Designing a minibinder for archaeal translation initiation factor 1A

Translation initiation factor 1A is a small protein that helps the archaeal ribosome begin protein synthesis. The site in question spans strands rich in lysine and arginine, along with loops that present aromatic side chains.

Target sequence: MVDEKIDDPEQFESGEGESGMPMRVRTPRQGQLLGVVESRLGFGKMNVVCSDRKVRICRVPGKYRQHLWVKEGEVVLVEPWQFEGDRKGDIVYKYKKAQVAWLHEHGYLKDLGV

The starting binder has 75 residues and three helices: GKKEKELFRKENKVMLKIFLKSADGKNKPFDYLMKKLAKDGSKLSKEEEEYFDREFDIFYSENKKKLEKALKKIQ

Modelled complex:
């Protein structure tokens, strides 16, 4: 059995998407925030403007790094660090266009200006 | 993909160039890590990553406008 920091299931909410089809969209659980990538900084780091109105330098943790390429303007799920979490975080998920539209429609992005 | 890896390397090169212009040699562990990661993105120990992340934050905050201008040209 693999022991990792995420022992528990991800949090989801369900509701109709753009097409009227049901969607399940990953939402922030306790300790997570939504954010928008403001800029790429090199070295796998990004400025992310988060839903608590703080800007964080974020990185993609090693276990996601191979398949998680993030561009400016994309919506991401951020886990602030336990230490210096006001300024630092990990990107743990990237949202697709349909999911961003869903988040917008359901009020999750009101603090982010997207 | 191939394009993303190229951009990654270009971004690292730009950042390293600006860093080296301002580096004074008094933070040798950070100098070493900047050069190491820019070269091939080597895997760091947990302690090295934490140290690099803290020092990177300081470097970025001190050079923010210059870095953002340079990175925008290649993105």
């Amino acid at each position: 059995m693999v022991d990792e920091k995420i022992d528990d299931p991800e949090q989801f909410e369900s509701g109709e998407g753009e097409s009227g089809m049901p969607m399940r969209v990953r939402t922030p659980r306790q300790g997570q925030l939504l954010g928008v990538v403001e800029s790429r900084l090199g070295f796998g780091k990004m400025n992310v403007v988060c839903s608590d109105r703080k800007v964080r330098i974020c990185r993609v943790p090693g276990k996601y790094r191979q398949h998680l390429w993030v561009k400016e303007g994309e919506v991401v799920l951020v886990e602030p660090w336990q230490f210096e979490g006001d300024r630092k975080g990990d990107i743990v998920y990237k949202y697709k266009k349909a999911q961003v539209a869903w988040l917008h429609e359901h009020g999750y992005l009101k603090d982010l200006g997207v | 993909g191939k394009k993303e890896k190229e951009l990654f390397r270009k971004e690292n090169k730009v950042m390293l160039k600006i860093f080296l212009k301002s580096a004074d040699g008094k933070n040798k562990p950070f100098d070493y890590l900047m050069k190491k990661l820019a070269k091939d993105g080597s895997k760091l120990s947990k302690e090295e990553e934490e140290y690099f992340d803290r020092e990177f934050d300081i470097f970025y905050s001190e050079n923010k406008k210059k870095l953002e201008k340079a990175l925008k040209k290649i993105q």

All structures and binding outcomes here are computed, and none has been measured in an experiment.

At the start, all three binder helices gather around target F43. Helix 1 also reaches target R40 and W69, while acidic side chains on helix 3 pair with target K45, R59 and R87. Each design makes its swaps together on the running best, initially the starting binder.

1. Assume K5M, G41P and E68L are introduced. Is binding expected to drop? Prediction: No, it rises. Binder positions 5 and 41 make no lasting contact before or after, and position 68 goes from brushing target N47 to brushing S39 and L41. Proline may stiffen the binder's loop, but the contacts do not explain the gain. This becomes the running best.

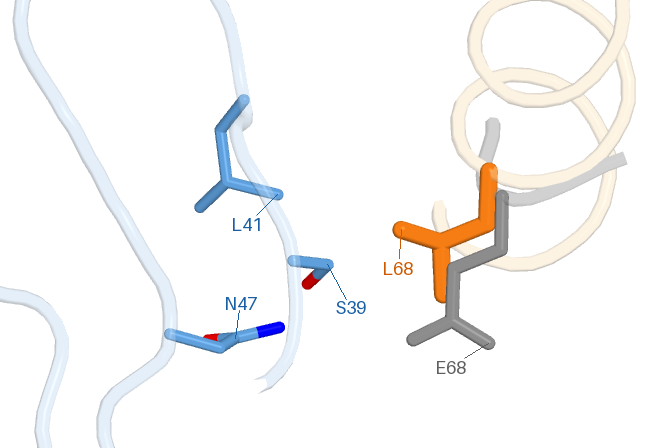
E68L is shown near target S39, L41 and N47, with the old side chain gray, the new one orange and target residues blue. In every panel, a dashed line is a polar contact in that particular model; the discussion ignores those that don't recur across predictions.

2. Is binding better after F8W, N12A and M34Q, or not? Prediction: It is far worse, with no reliable placement on the target. All three original residues touch target F43, and binder F8 also meets target W69. Alanine cannot keep binder N12's hydrogen bond to the F43 backbone, and glutamine puts a polar group beside that ring. Either could contribute, though no swap is isolated.

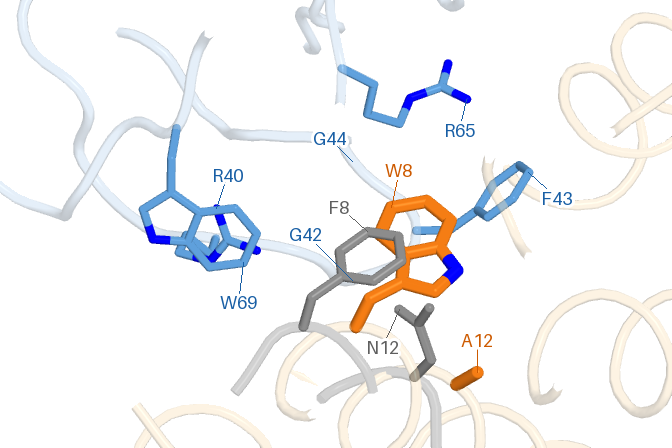
F8W and N12A are shown with target F43, G44, R65 and W69.

3. Should I prioritize E4G, N12W and A38F when choosing binders to make? Prediction: No, binding falls sharply, and the binder's position becomes uncertain. Glycine removes a side chain resting on target W69 and tends to loosen helices. Binder N12 and A38 both lie against target F43, so large rings there may crowd it.

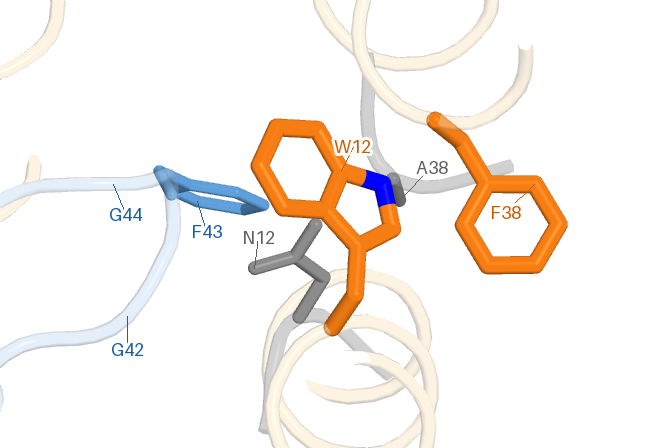
N12W and A38F are shown with target G42, F43 and G44.

4. Does the design with E11L, L37R and D53M retain less affinity than the running best? Prediction: Yes, far less, and no dependable complex emerges. Leucine and methionine cannot form the salt bridges from binder E11 to target R40 and from binder D53 to target K45 and R59. L37R also puts a charge where leucine offers target F43 a nonpolar surface.

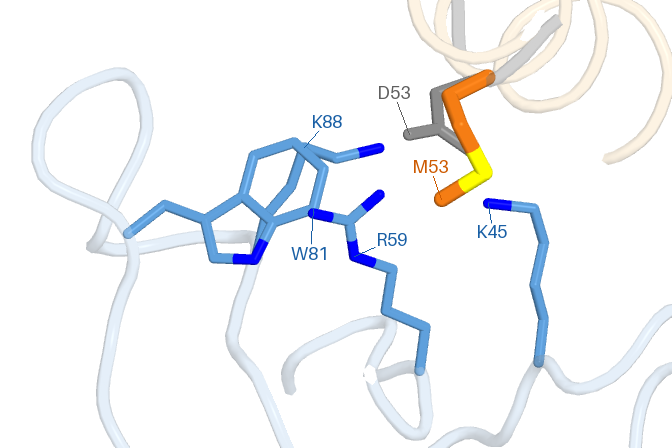
D53M is overlaid on the earlier pose beside target K45, R59, W81 and K88.

5. Would a design with E11S, E49K and D57H be preferred for engaging the target? Prediction: No, the running best binds far better. The replaced acids pair with target R40, R59 and R87, respectively, and the new design has no clear binding orientation. Losing negative charge while adding a lysine probably suits this positive surface poorly.

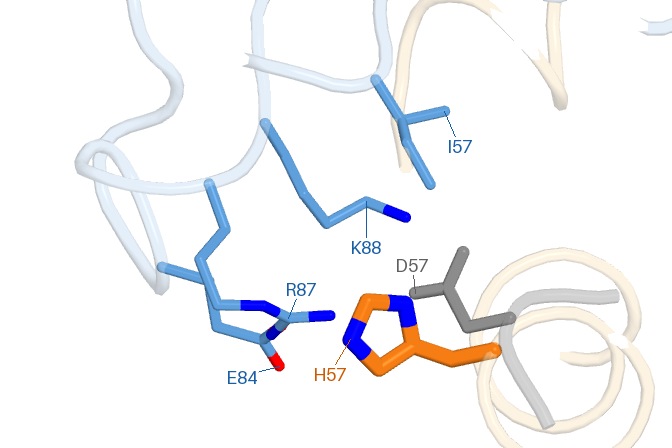
D57H is overlaid on the earlier pose beside target I57, E84, R87 and K88.

6. After L7I, D53W and K72H, does the binder hold on more or less avidly? Prediction: Much less avidly, it seems, with no trustworthy fit. In the running best, binder L7 leans on target W69, while binder K72 only grazes target E72. A plausible culprit is D53W, which trades salt bridges to target K45 and R59 for an uncharged, bulky ring.

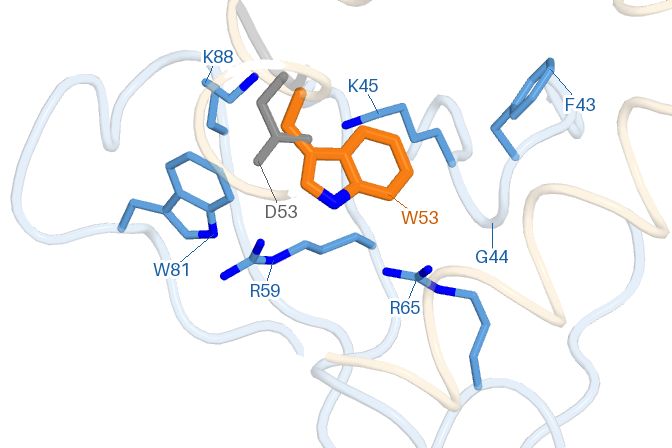
D53W is overlaid on the earlier pose near target K45, R59 and W81.

7. Suppose L7W, N12W and M34E go in. Is binding expected to drop? Prediction: Yes, steeply, and the bound arrangement is unresolved. The tryptophans add bulk where binder L7 meets target W69 and binder N12 hydrogen-bonds to the backbone of target F43. Glutamate is also probably a poorer neighbor than methionine for the F43 ring.

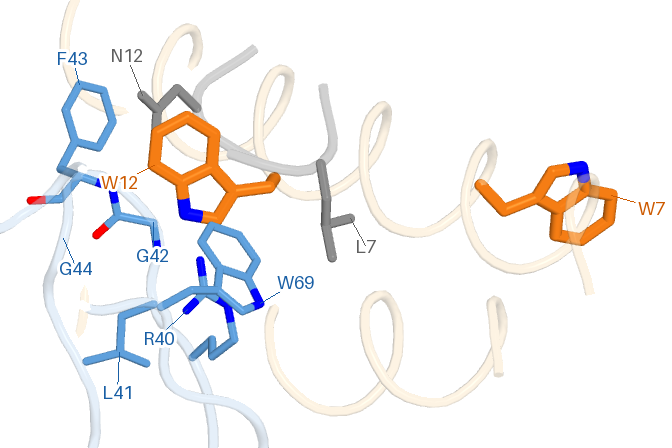
N12W and L7W are overlaid on the earlier pose near target R40, F43 and W69.

8. Do E4M, F8W and L68W improve binding, or not? Prediction: Yes, greatly. Where binder F8 touches target F43 and W69, W8 nestles against target G44, V60, R65 and W69. It also hydrogen-bonds to the R65 backbone, which phenylalanine's ring cannot do. Binder M4 extends its position's reach from target W69 to Q66, H67 and L68, and binder G1 and M5 now engage target Q66. Binder W68 has no steady partner, and binder L71 leaves target L41. The gain therefore probably comes from helix 1. All three swaps enter the running best.

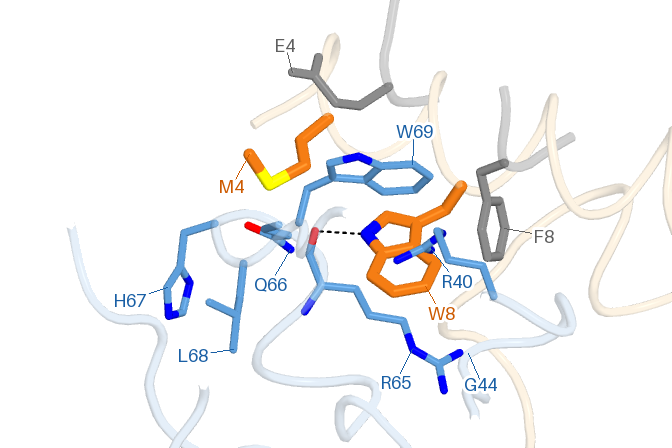
F8W and E4M are shown with target G44, R65, Q66, H67, L68 and W69.

9. Do E11V, N12D and D57T deserve priority? Prediction: No, binding falls a long way. Binder V11 still touches target R40 and binder T57 meets target I57 and K88, but the salt bridges to target R40 and R87 are gone. Binder D12 keeps the hydrogen bond to target F43, while binder G1 and M4 let go of target Q66. Simple contact appears a poor substitute for charge pairing here.

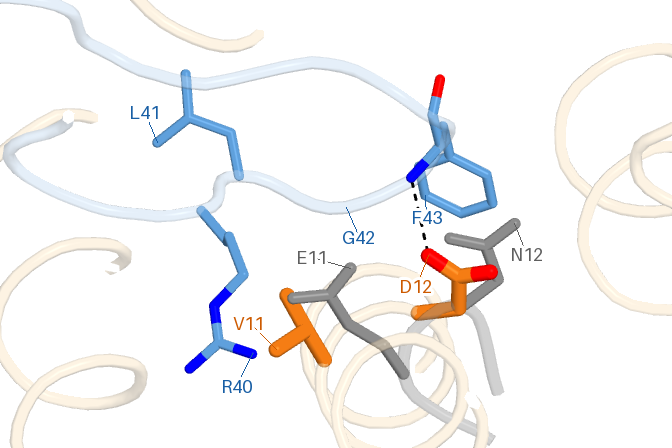
E11V and N12D are shown near target R40, L41, G42 and F43, with the old binder overlaid on the new pose.

10. Do M4E, A38K and K64R leave less affinity than the running best has? Prediction: Yes, much less, and the binder cannot be placed with confidence. Binder M4 lies along target Q66 through W69, whereas binder A38 and K64 have no persistent contacts. Position 38 borders target F43 in the starting design, so lysine may intrude there, but the contacts leave the cause open.

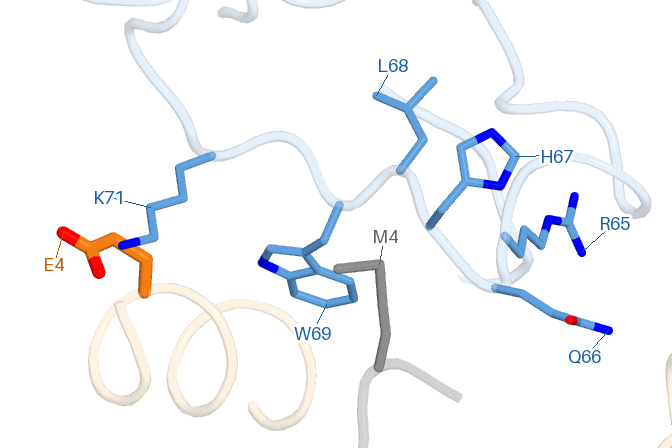
M4E is overlaid on the earlier pose beside target Q66, H67, L68 and W69.

11. Would F19L, L37F and Y60K be preferred over the running best? Prediction: No, binding is far weaker, with no convincing complex. Binder F19 and L37 both flank target F43, and reshaping them may spoil that fit. Lysine replaces a tyrosine that covers target L41 and I57 and hydrogen-bonds to N47, bringing charge to a nonpolar patch.

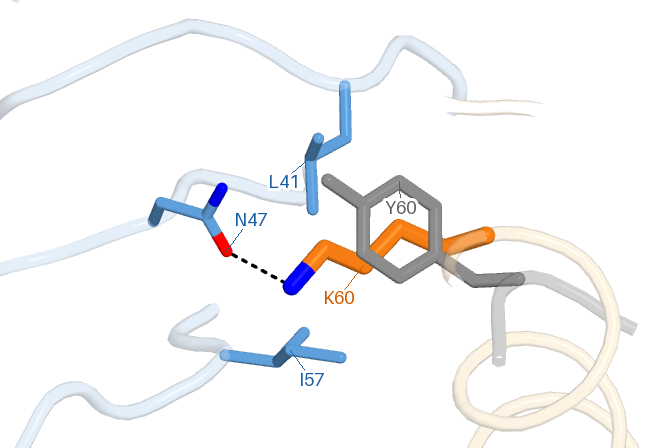
Y60K is shown with target L41, N47 and I57.

12. After E49A, F52N and R54E, is binding tighter or looser? Prediction: Much looser, it seems, and the geometry is uncertain. Alanine gives up the salt bridge to target R59, and asparagine lacks the ring that presses against target F43 and K45. Binder R54 only skims target K88, so the other swaps are likelier causes.

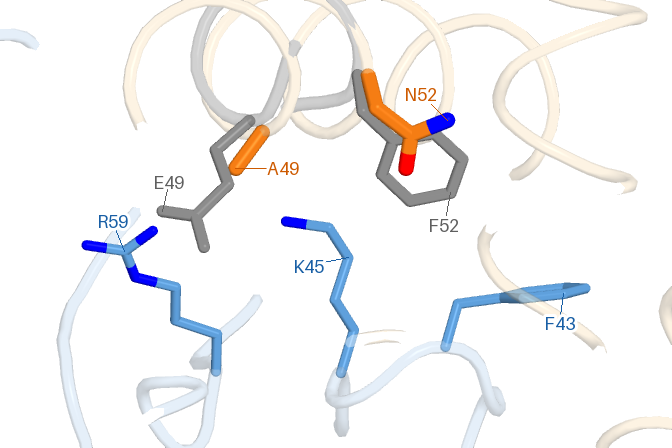
F52N and E49A are overlaid on the earlier pose beside target F43, K45 and R59.

13. Assume F19Y, S42N and F52Y are introduced. Is binding expected to fall? Prediction: Yes, markedly. Binder position 19 nearly loses touch with target F43, though binder Y52 stays against target F43 and K45, and binder N42 brushes target G62 and R65. Binder D57 even gains a salt bridge to target K88. The added hydroxyls may be costly to bury, but the contacts hardly explain so large a loss.

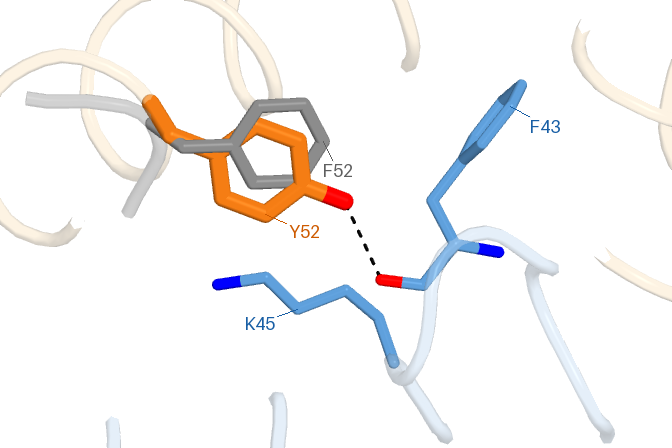
F52Y is shown with target F43 and K45.

14. Is binding better after M4E, S42T and E50A, or not? Prediction: Better, yes. The restored binder E4 keeps target Q66, H67 and W69 but loses L68. Binder T42 lightly touches target R65 and Q66 as well as G62, and position 50 still has no steady contact. Elsewhere, binder M5 leaves target R65, binder W8 adds a hydrogen bond to the backbone of target L68, and binder D57 pairs with target K88. These indirect gains may help, and the result suggests that M4E alone does not explain design 10. This becomes the running best.

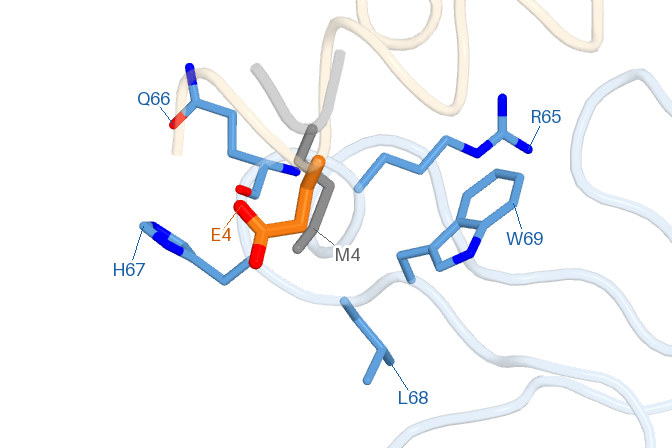
M4E is shown with target R65, Q66, H67, L68 and W69.

15. Should I prioritize L7A, D53E and Y60E? Prediction: No, binding drops heavily, leaving no well-defined complex. Alanine offers target W69 less surface, and Y60E puts an acid where a ring meets target L41 and I57. D53E keeps its charge, although the extra length may misalign it with target K45 and R59.

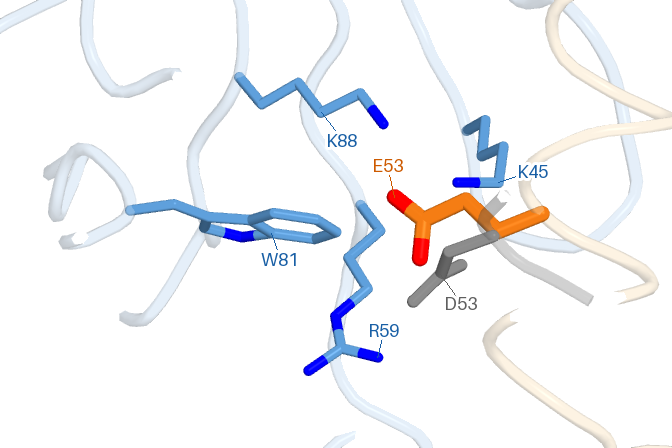
D53E is overlaid on the earlier pose beside target K45, R59, W81 and K88.

16. Does the design with M5T, E11L and M34I retain less affinity? Prediction: Yes, far less, and its placement is unreliable. Binder E11 pairs with target R40 and touches G42 and W69, and leucine cannot supply that charge. The methionines reach target Q66 and F43, which their shorter, branched replacements may struggle to do.

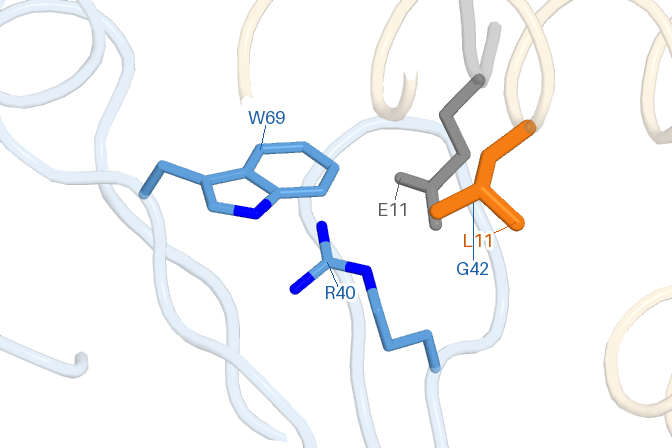
E11L is overlaid on the earlier pose beside target R40, G42 and W69.

17. Would L16M, F56I and Y60F be preferred for engaging the target? Prediction: No, the running best binds much better. Binder position 56 shifts from target L41 and K45 to F43, and position 60 loses target I57 and only grazes L41. Position 16 loses its faint touch on target F43, and binder N12 loses its hydrogen bond there. Despite new polar contacts elsewhere, the binder seems less well seated.

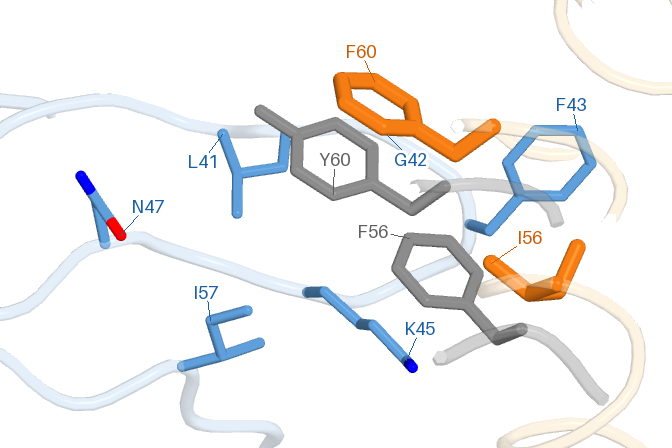
F56I and Y60F are shown with target L41, F43, K45 and I57.

18. After L7I, E49F and D53E, does the binder bind more or less avidly? Prediction: Far less avidly, it seems, with no settled orientation. Phenylalanine cannot reproduce binder E49's salt bridge to target R59 or its hydrogen bond to the backbone of target G62. The subtler swaps may also disturb the fit against target W69, K45 and R59.

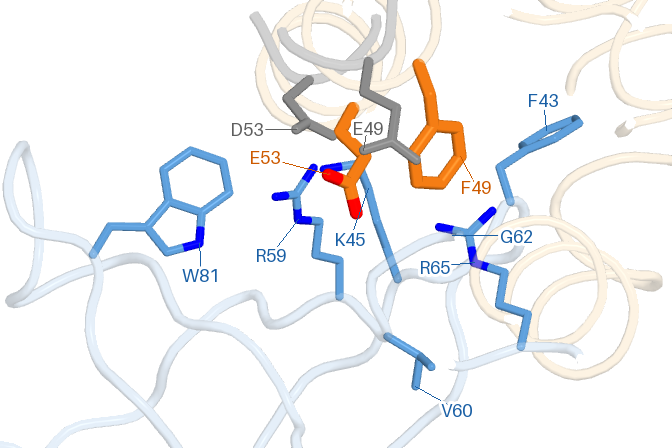
D53E and E49F are overlaid on the earlier pose near target K45, R59, G62 and W81.

The overall best is design 14, which differs from the start by K5M, F8W, G41P, S42T, E50A and E68W. Its interface is modelled with confidence, and it is predicted to bind far better than the starting binder.

Final sequence: GKKEMELWRKENKVMLKIFLKSADGKNKPFDYLMKKLAKDPTKLSKEEEAYFDREFDIFYSENKKKLWKALKKIQ

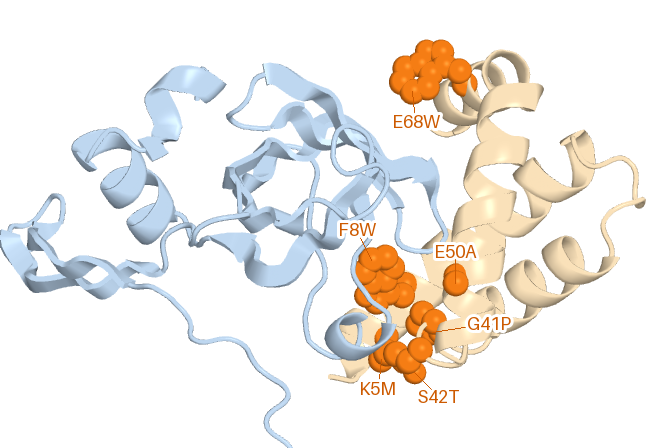
The final complex is shown with the target pale blue, the binder pale orange and side chains that differ from the start as orange spheres.

So what does this target want? Because the swaps come in groups, lessons about single positions are inferences. The predictions favor a nonpolar cradle for target F43, built from binder M15, F19, M34, L37 and F52, with binder N12 hydrogen-bonding to the target's backbone. Beside it, they favor the aromatic binder residues F56 and Y60 over target L41, K45 and I57.

They also favor acids at binder positions 11, 49, 53 and 57, facing target R40, K45, R59, R87 and K88. Near target R65 and W69, they favor binder W8 for its broad ring and hydrogen bonding, supported by binder E4, M5 and L7. That tryptophan is not enough when N12A and M34Q accompany it.

The changes to avoid, by these predictions, are removing the paired acids, adding bulk or polarity around target F43, and stripping rings from helix 3. Even conservative swaps at these positions appear in designs with much weaker predicted binding.